Interviewer: How does this antibody Fv sit on its target, a gammaproteobacterial glutaredoxin?

Starting design: VH: QVQLVQSGAEVKKPGSSVKVSCKASGGSISVDRMSWVRQAPGQGLEWMGWIIPEYGKTNYAQKFQGRVIITADESSNTAYMELNSLKSEDTAVYYCAKTRIIVLRNKGSYYALPINIWGQGTMVTVSS VL: DIVLTQTPLSLPVSLGDQASISCRSSQSLVDSDGNNRLHWYLQKPGQSPKLLIYKASKRYSGVPDRFSGSGSGTDFTLKISRVEAEDLGVYFCSQTLNNDSLTFGAGTKLELK

Target: MNSKTLLLYSGDGCHLCDQAKDIVFQVLPADWRLEEISIRGVPELEARYGVRIPVIAIAGGEEKGWPFTAGQVRKMVGMSEA

The predicted pose of the binder on its target:
Amino acid sequence: MNSKTLLLYSGDGCHLCDQAKDIVFQVLPADWRLEEISIRGVPELEARYGVRIPVIAIAGGEEKGWPFTAGQVRKMVGMSEA
Amino acid sequence: QVQLVQSGAEVKKPGSSVKVSCKASGGSISVDRMSWVRQAPGQGLEWMGWIIPEYGKTNYAQKFQGRVIITADESSNTAYMELNSLKSEDTAVYYCAKTRIIVLRNKGSYYALPINIWGQGTMVTVSS
Amino acid sequence: DIVLTQTPLSLPVSLGDQASISCRSSQSLVDSDGNNRLHWYLQKPGQSPKLLIYKASKRYSGVPDRFSGSGSGTDFTLKISRVEAEDLGVYFCSQTLNNDSLTFGAGTKLELK
Repeated sequence: MNSKTLLLYSGDGCHLCDQAKDIVFQVLPADWRLEEISIRGVPELEARYGVRIPVIAIAGGEEKGWPFTAGQVRKMVGMSEA
Repeated sequence: QVQLVQSGAEVKKPGSSVKVSCKASGGSISVDRMSWVRQAPGQGLEWMGWIIPEYGKTNYAQKFQGRVIITADESSNTAYMELNSLKSEDTAVYYCAKTRIIVLRNKGSYYALPINIWGQGTMVTVSS
Repeated sequence: DIVLTQTPLSLPVSLGDQASISCRSSQSLVDSDGNNRLHWYLQKPGQSPKLLIYKASKRYSGVPDRFSGSGSGTDFTLKISRVEAEDLGVYFCSQTLNNDSLTFGAGTKLELK
């Protein structure tokens, strides 16, 4: 079974990353996994994301940097309101 | 959205076993942590153990170690709690509960968010 | 092991009253990111528990703003600014600082005088 995975690129002492996690906790669908990737000490990740964290991403798909809202997270993961 | 539906009430004799099921709908049990918590009549909540099916990992409260077995069947999206050697003090409502874990991918660890989805509970009565 | 002590165990109120419930932890619940890993649940009569407040002060989705949480470290408070009939039941605090286990306070029963 393929799991749906939302990635969260984060860093040490990142207050905004905590805010991102709160949004995701409240709106990410139950069949989605949330995985956190620290960029600290990983040169390629620091180069790509260092000034942009928190960044949420779908593997092989869309990325969204801070700021983002609950509605934008819902849209990114394919939730929509009818 | 996600719902947890538990098996029906049971009446058991001392010394026997009970196996309570918890079927999830609207989401997979594989990617979360499934916990079992019981509540004796008029009393508080008592954690029994949990399973993370994706990682094949379980943990049991010390009080229940050796008597409780928590399993999951990913193909039926159902978690189970089996309690052996029942005593009258095991009379309680048994809840399954679900929360999201956050996998810390490049640290090889995880942490769990607070439980946010509960089953309806299963009354197990142990009497002679 | 972390012990959570709730006071009072029973809190009689009239509708419209302010209510305050305390939870004290045997050790600090501040995690390495500075979050207080203390949460509040309400169990209404005949129902399963439901999450109200997480990380000491954050309201979960759908929870009315008359509920507020405060505190840090070892001492935490849940307040209800104006008690309604639907708020009656048992309130539990819980901690997730120890990632491997769950702990609940003994509960505070909010009931009519």

Designer: CDR-H3 pairs backbone to backbone with the target strand at Leu34 and Glu36, while both chains surround Phe25 on a helix. Salt bridges reach Asp22, Arg33 and Glu35. All structures and outcomes here are computed, not measured. Binder residues carry H: or L:, target residues have no prefix, and numbering is sequential along each chain.

Interviewer: What about isoleucine in place of H:Val31 and asparagine in place of L:Asp33?

Designer: The valine rests against Arg33, and the aspartate lies near Asp18. The pair scores above the start and becomes the parent, the design later changes build on. Isoleucine also reaches Asp31, and asparagine grazes Asp18. Broader packing, relief of charge repulsion or both may help.

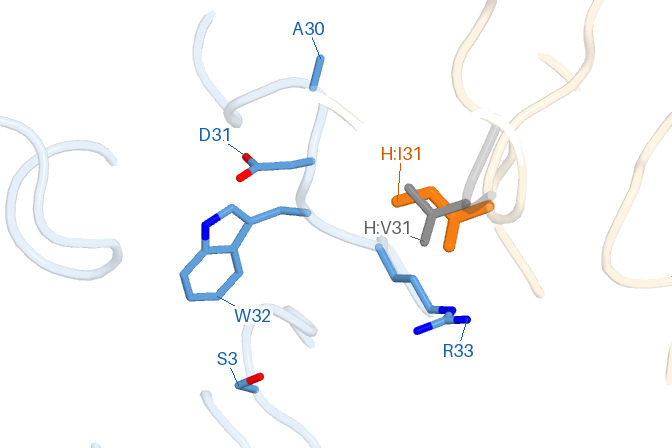
Isoleucine (orange) in place of H:Val31 (gray), with target residues including Asp31 and Arg33 in blue. Dashes in these pictures mark polar contacts in a single prediction; the text goes by what most predictions agree on, which may be fewer bonds.

Interviewer: Threonine in place of H:Asn106, with lysine in place of L:Asn33?

Designer: H:Asn106 hydrogen-bonds to the Ser38 backbone, and L:Asn33 grazes Asp18. This scores below the parent. Threonine loses that bond, while lysine bridges to Glu36 but approaches the positive Lys21. Either could cost.

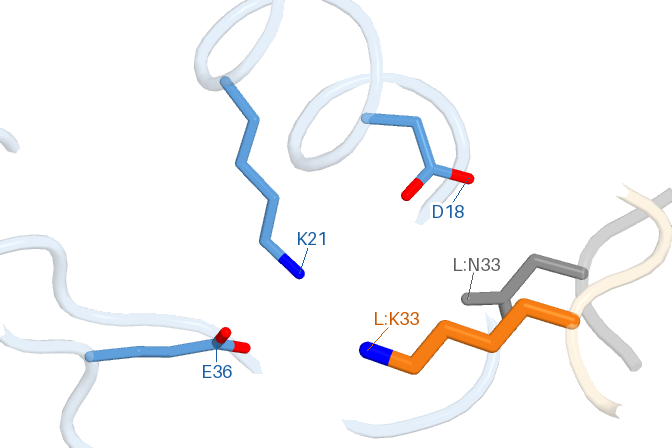
Lysine in place of L:Asn33, with Asp18, Lys21 and Glu36.

Interviewer: Leucine in place of H:Tyr55?

Designer: This CDR-H2 tyrosine has no lasting target contact. The change is predicted to stabilize the complex and is kept. Leucine has none either, so contacts don't explain the gain.

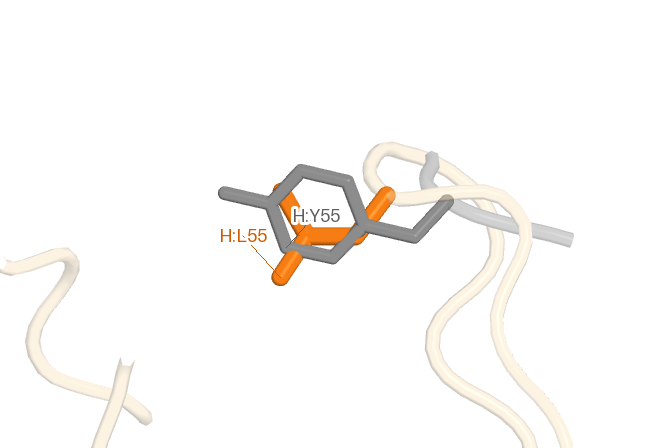
Leucine in place of H:Tyr55.

Interviewer: Valine in place of H:Ile52 and aspartate in place of H:Glu54?

Designer: Only the glutamate engages the target, bridging to Arg33. The round scores level with the parent, which stays. The shorter acid keeps the bridge, which may suffice.

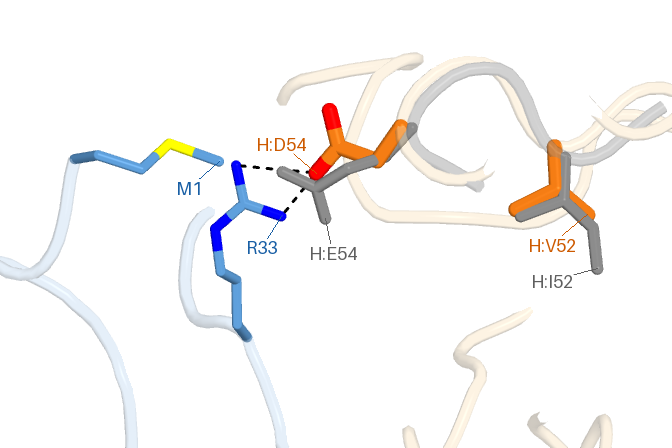
Valine at H:52 and aspartate at H:54, with Met1 and Arg33.

Interviewer: That aspartate again, with leucine in place of H:Ile101?

Designer: H:Ile101, in CDR-H3, only brushes Leu34. This scores far below the parent. The Arg33 bridge survives, but H:Arg100 loses Leu34 and L:Asn35 loses Asp18. Since aspartate is tolerated in the previous round, I suspect leucine's different branching disturbs the loop.

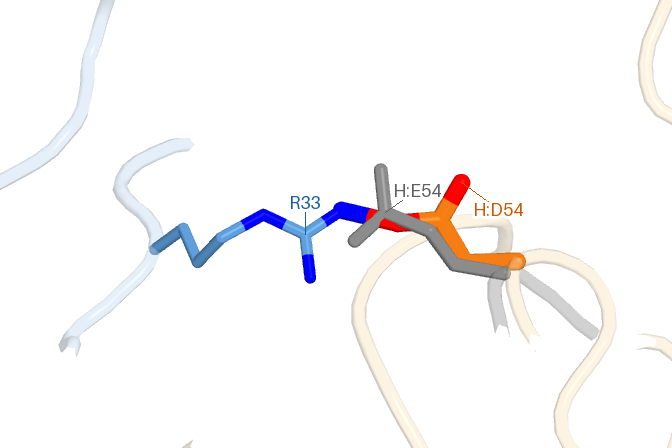
Aspartate in place of H:Glu54, with Arg33.

Interviewer: Glutamine in place of H:Arg33?

Designer: This CDR-H1 arginine makes no persistent target contact. Replacing it is predicted to destabilize the complex. Glutamine makes none either, but contacts with Trp32, Leu34 and Asp18 disappear elsewhere, so the arginine may support neighbouring loops.

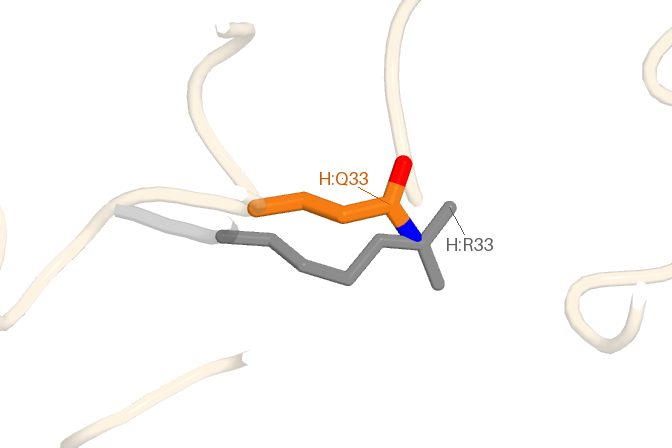
Glutamine in place of H:Arg33.

Interviewer: Leucine in place of both H:Ile31 and H:Pro114?

Designer: The isoleucine covers Asp31, Trp32 and Arg33, and the proline meets Phe25. The pair scores far below the parent. The modelled placement is too uncertain to read contacts or assign blame.

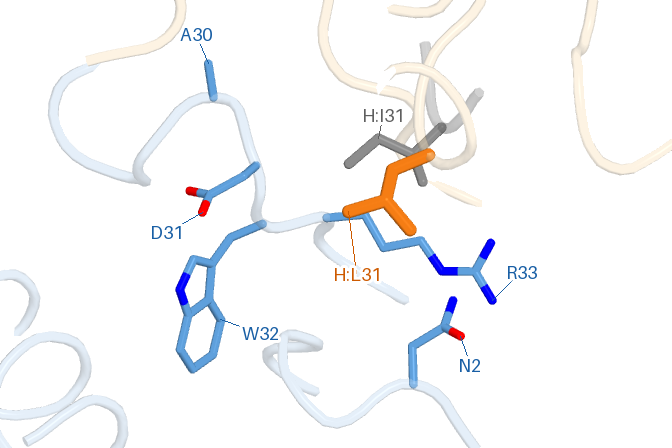
Leucine in place of H:Ile31, with Asp31, Trp32 and Arg33.

Interviewer: Leucine in place of H:Ile31, now with alanine in place of H:Val103?

Designer: The valine's backbone pairs with Leu34 and Glu36. This round is predicted to destabilize the complex greatly. The pairing persists, but leucine retains only Arg33 of isoleucine's partners. Alanine's weaker preference for strands may add to the loss.

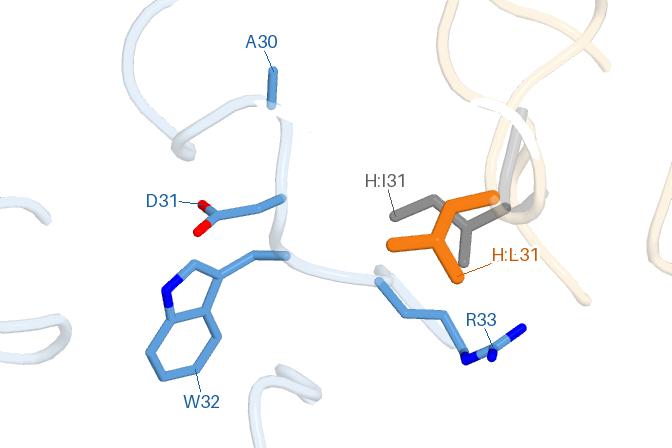
Leucine in place of H:Ile31, with Ala30 through Arg33.

Interviewer: Lysine in place of H:Ile31 and phenylalanine in place of L:Ser61?

Designer: The isoleucine spans Asp31 to Arg33, and the serine's backbone bonds to Gln26. The result scores far below the parent. Phenylalanine keeps that bond, while lysine touches only Arg33. Lost packing and like charges are plausible causes, though neither change is isolated.

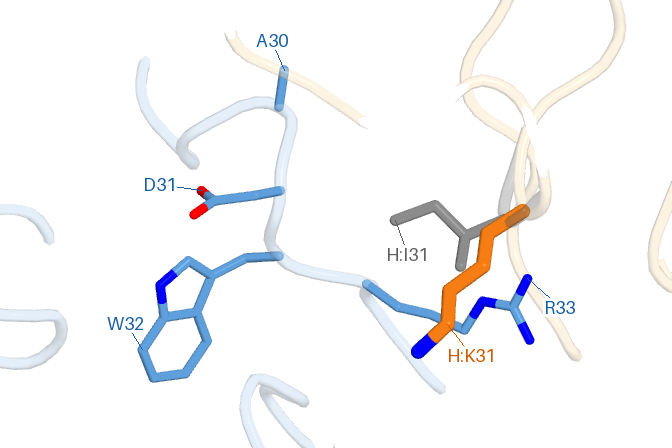
Lysine in place of H:Ile31, with Ala30 through Arg33.

Interviewer: Glutamine in place of H:Glu54 and lysine in place of L:Asn35?

Designer: The originals bond to Arg33 and Asp18 respectively. Predicted stability is about unchanged, so the parent stays. Glutamine hydrogen-bonds to Arg33, and lysine bonds to His15 while lying against Asp18, perhaps an even trade.

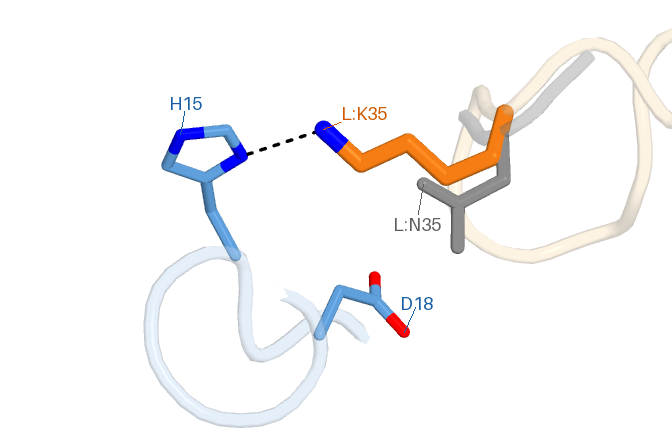
Lysine in place of L:Asn35, with His15 and Asp18.

Interviewer: And aspartate in place of H:Glu54 alone?

Designer: Glutamate bridges to Arg33. Shortening it scores about the same and isn't kept. The bridge holds, suggesting that length matters little here.

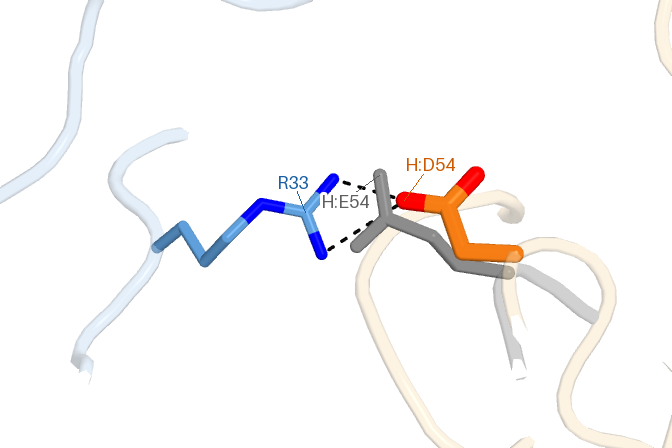
Aspartate in place of H:Glu54, with Arg33.

Interviewer: Leucine in place of H:Val103, with methionine in place of L:Tyr54?

Designer: The valine pairs with the strand, while the framework tyrosine touches Phe25 and hydrogen-bonds to Gln26. Together the changes score below the parent. Leucine keeps the pairing and touches Glu35; methionine lies against Asp22, Phe25 and Gln26 without the hydrogen bond. Losing that bond, or valine's strand-friendly branching, could be responsible.

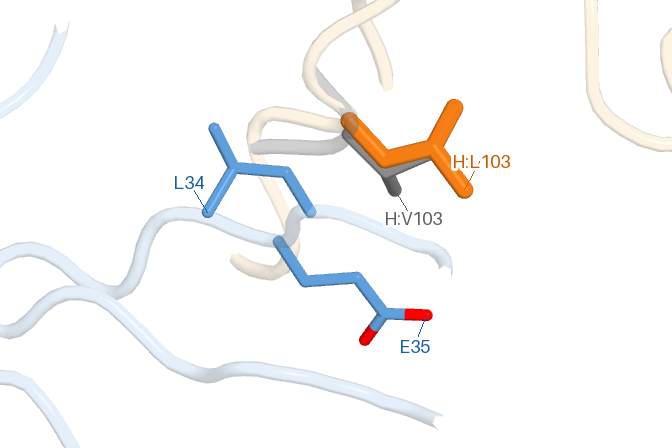
Leucine in place of H:Val103, with Leu34 and Glu35.

Interviewer: What does leucine in place of H:Ile31 do by itself?

Designer: Isoleucine covers Asp31, Trp32 and Arg33. The swap is predicted to destabilize the complex. Leucine reaches only Arg33, so shape seems to matter even at equal size. The larger drops in its earlier pairings suggest that the changes at H:Pro114 and H:Val103 carry their own costs.

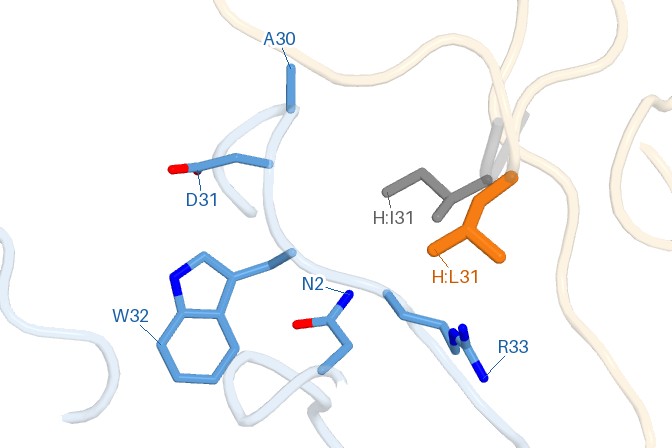
Leucine in place of H:Ile31, with Asp31, Trp32 and Arg33.

Interviewer: Glutamate in place of H:Asn106 and asparagine in place of L:Arg59?

Designer: H:Asn106 bonds to Ser38, and the arginine's backbone bonds to Gln26. This round scores below the parent. Glutamate holds Ser38, but the Gln26 bond goes and H:Arg105 slips off Ile37. Either loss may contribute.

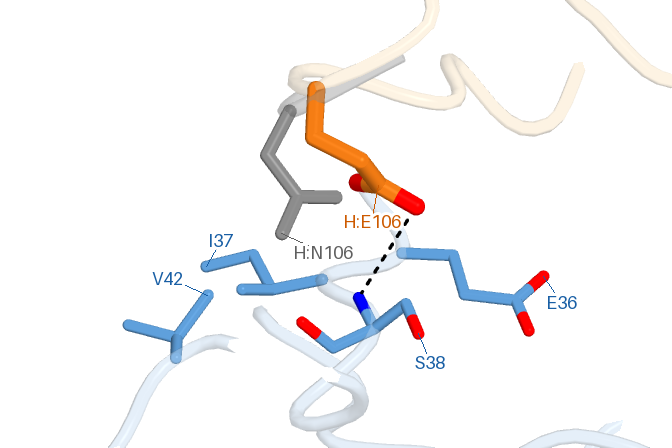
Glutamate in place of H:Asn106, with Glu36, Ile37 and Ser38.

Interviewer: Phenylalanine in place of H:Tyr111 and leucine in place of L:Asn33?

Designer: The tyrosine hydrogen-bonds to Lys21, and the asparagine skims Gly13 and Asp18. The pair is predicted to destabilize the complex. Phenylalanine, lacking the hydroxyl, loses Lys21, while leucine settles against Gly13, His15 and Asp18. The lost bond, or a greasy group on this polar patch, may outweigh the added packing.

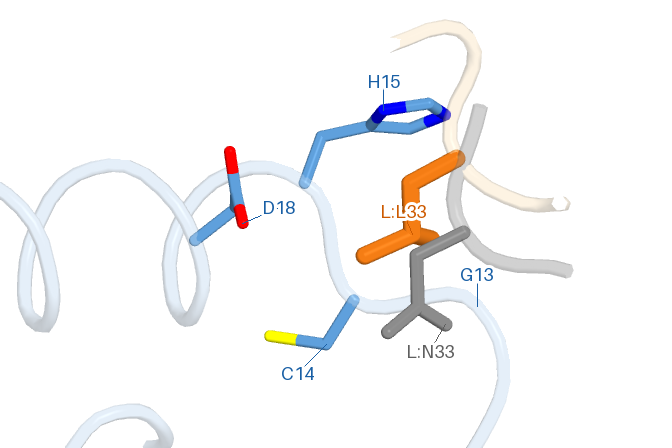
Leucine in place of L:Asn33, with Gly13, His15 and Asp18.

Interviewer: Valine in place of H:Ile52, with serine in place of H:Thr99?

Designer: Neither original touches the target consistently. The pair scores above the parent, and both changes carry forward. The smaller residues make no firm contact either, leaving the gain unexplained.

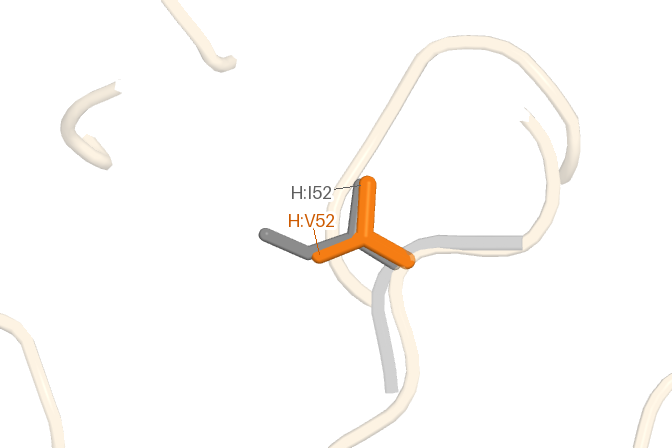
Valine in place of H:Ile52.

Interviewer: Histidine in place of H:Arg105 and arginine in place of L:Tyr54?

Designer: H:Arg105 bridges to Glu35, pairs with Glu36 and touches Ile37. The tyrosine contacts Asp22, Phe25 and Gln26. This combination is predicted to stabilize the complex and becomes the parent. Histidine hydrogen-bonds to Glu35 and keeps the other strand contacts, while L:Arg54 bridges to Asp22. Phe25 now meets H:Arg100 and H:Ile102 and leaves H:Pro114. The new bridge or the repacking may help, but neither change can take sole credit.

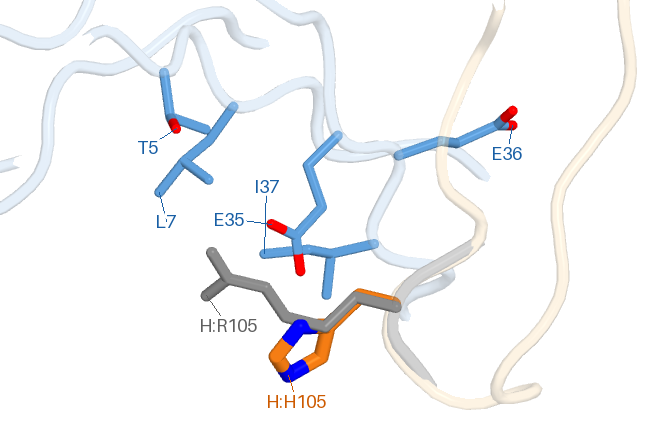
Histidine in place of H:Arg105, with Glu35, Glu36 and Ile37.

Interviewer: Phenylalanine in place of H:Tyr111, with lysine in place of H:Leu113?

Designer: The tyrosine bonds to Lys21, and the leucine rests on Phe25. This scores level with the parent, which stays. Lysine still touches Phe25, probably through its hydrocarbon stem. Phenylalanine again loses Lys21, so that bond may be dispensable, which casts more suspicion on the earlier leucine at L:33.

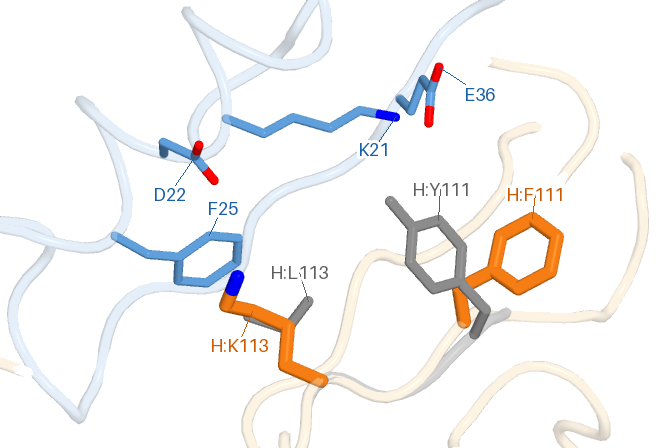
Phenylalanine at H:111 and lysine at H:113, with Lys21, Asp22 and Phe25.

Interviewer: Which design comes out best?

Designer: The one carrying H:Ile31, H:Val52, H:Leu55, H:Ser99, H:His105, L:Asn33 and L:Arg54. It scores far above the start, with a confidently predicted interface.

Its sequence: VH: QVQLVQSGAEVKKPGSSVKVSCKASGGSISIDRMSWVRQAPGQGLEWMGWIVPELGKTNYAQKFQGRVIITADESSNTAYMELNSLKSEDTAVYYCAKSRIIVLHNKGSYYALPINIWGQGTMVTVSS VL: DIVLTQTPLSLPVSLGDQASISCRSSQSLVDSNGNNRLHWYLQKPGQSPKLLIRKASKRYSGVPDRFSGSGSGTDFTLKISRVEAEDLGVYFCSQTLNNDSLTFGAGTKLELK

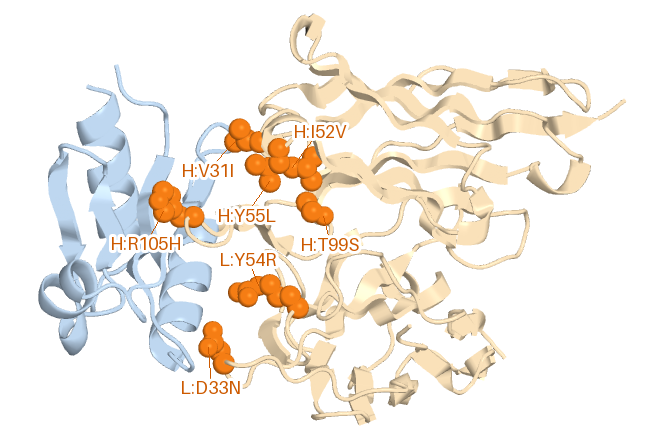
The final complex, with the target pale blue, the binder pale orange and changed side chains as orange spheres.

Interviewer: So what does this target want from a binder?

Designer: The predictions favor a CDR-H3 that pairs with Leu34 and Glu36, with valine at H:103 and a hydrogen-bonding partner for Glu35 at H:105. H:Arg100 holds the backbone of Leu28, Pro29 and Trp32, and joins H:Ile102 and H:Leu113 in offering hydrocarbon to Phe25. They also favor isoleucine at H:31, an acid or amide at H:54 for Arg33, a neutral polar group at L:33 beside Asp18, and positive charges at L:54 and L:55 facing Asp22.

They argue against leucine at H:31 and against giving up H:Arg33 for glutamine. Less certainly, since these come from paired changes, they disfavor lysine at H:31, charged or greasy residues at L:33, and replacing H:Ile101, H:Val103, H:Asn106 or H:Pro114.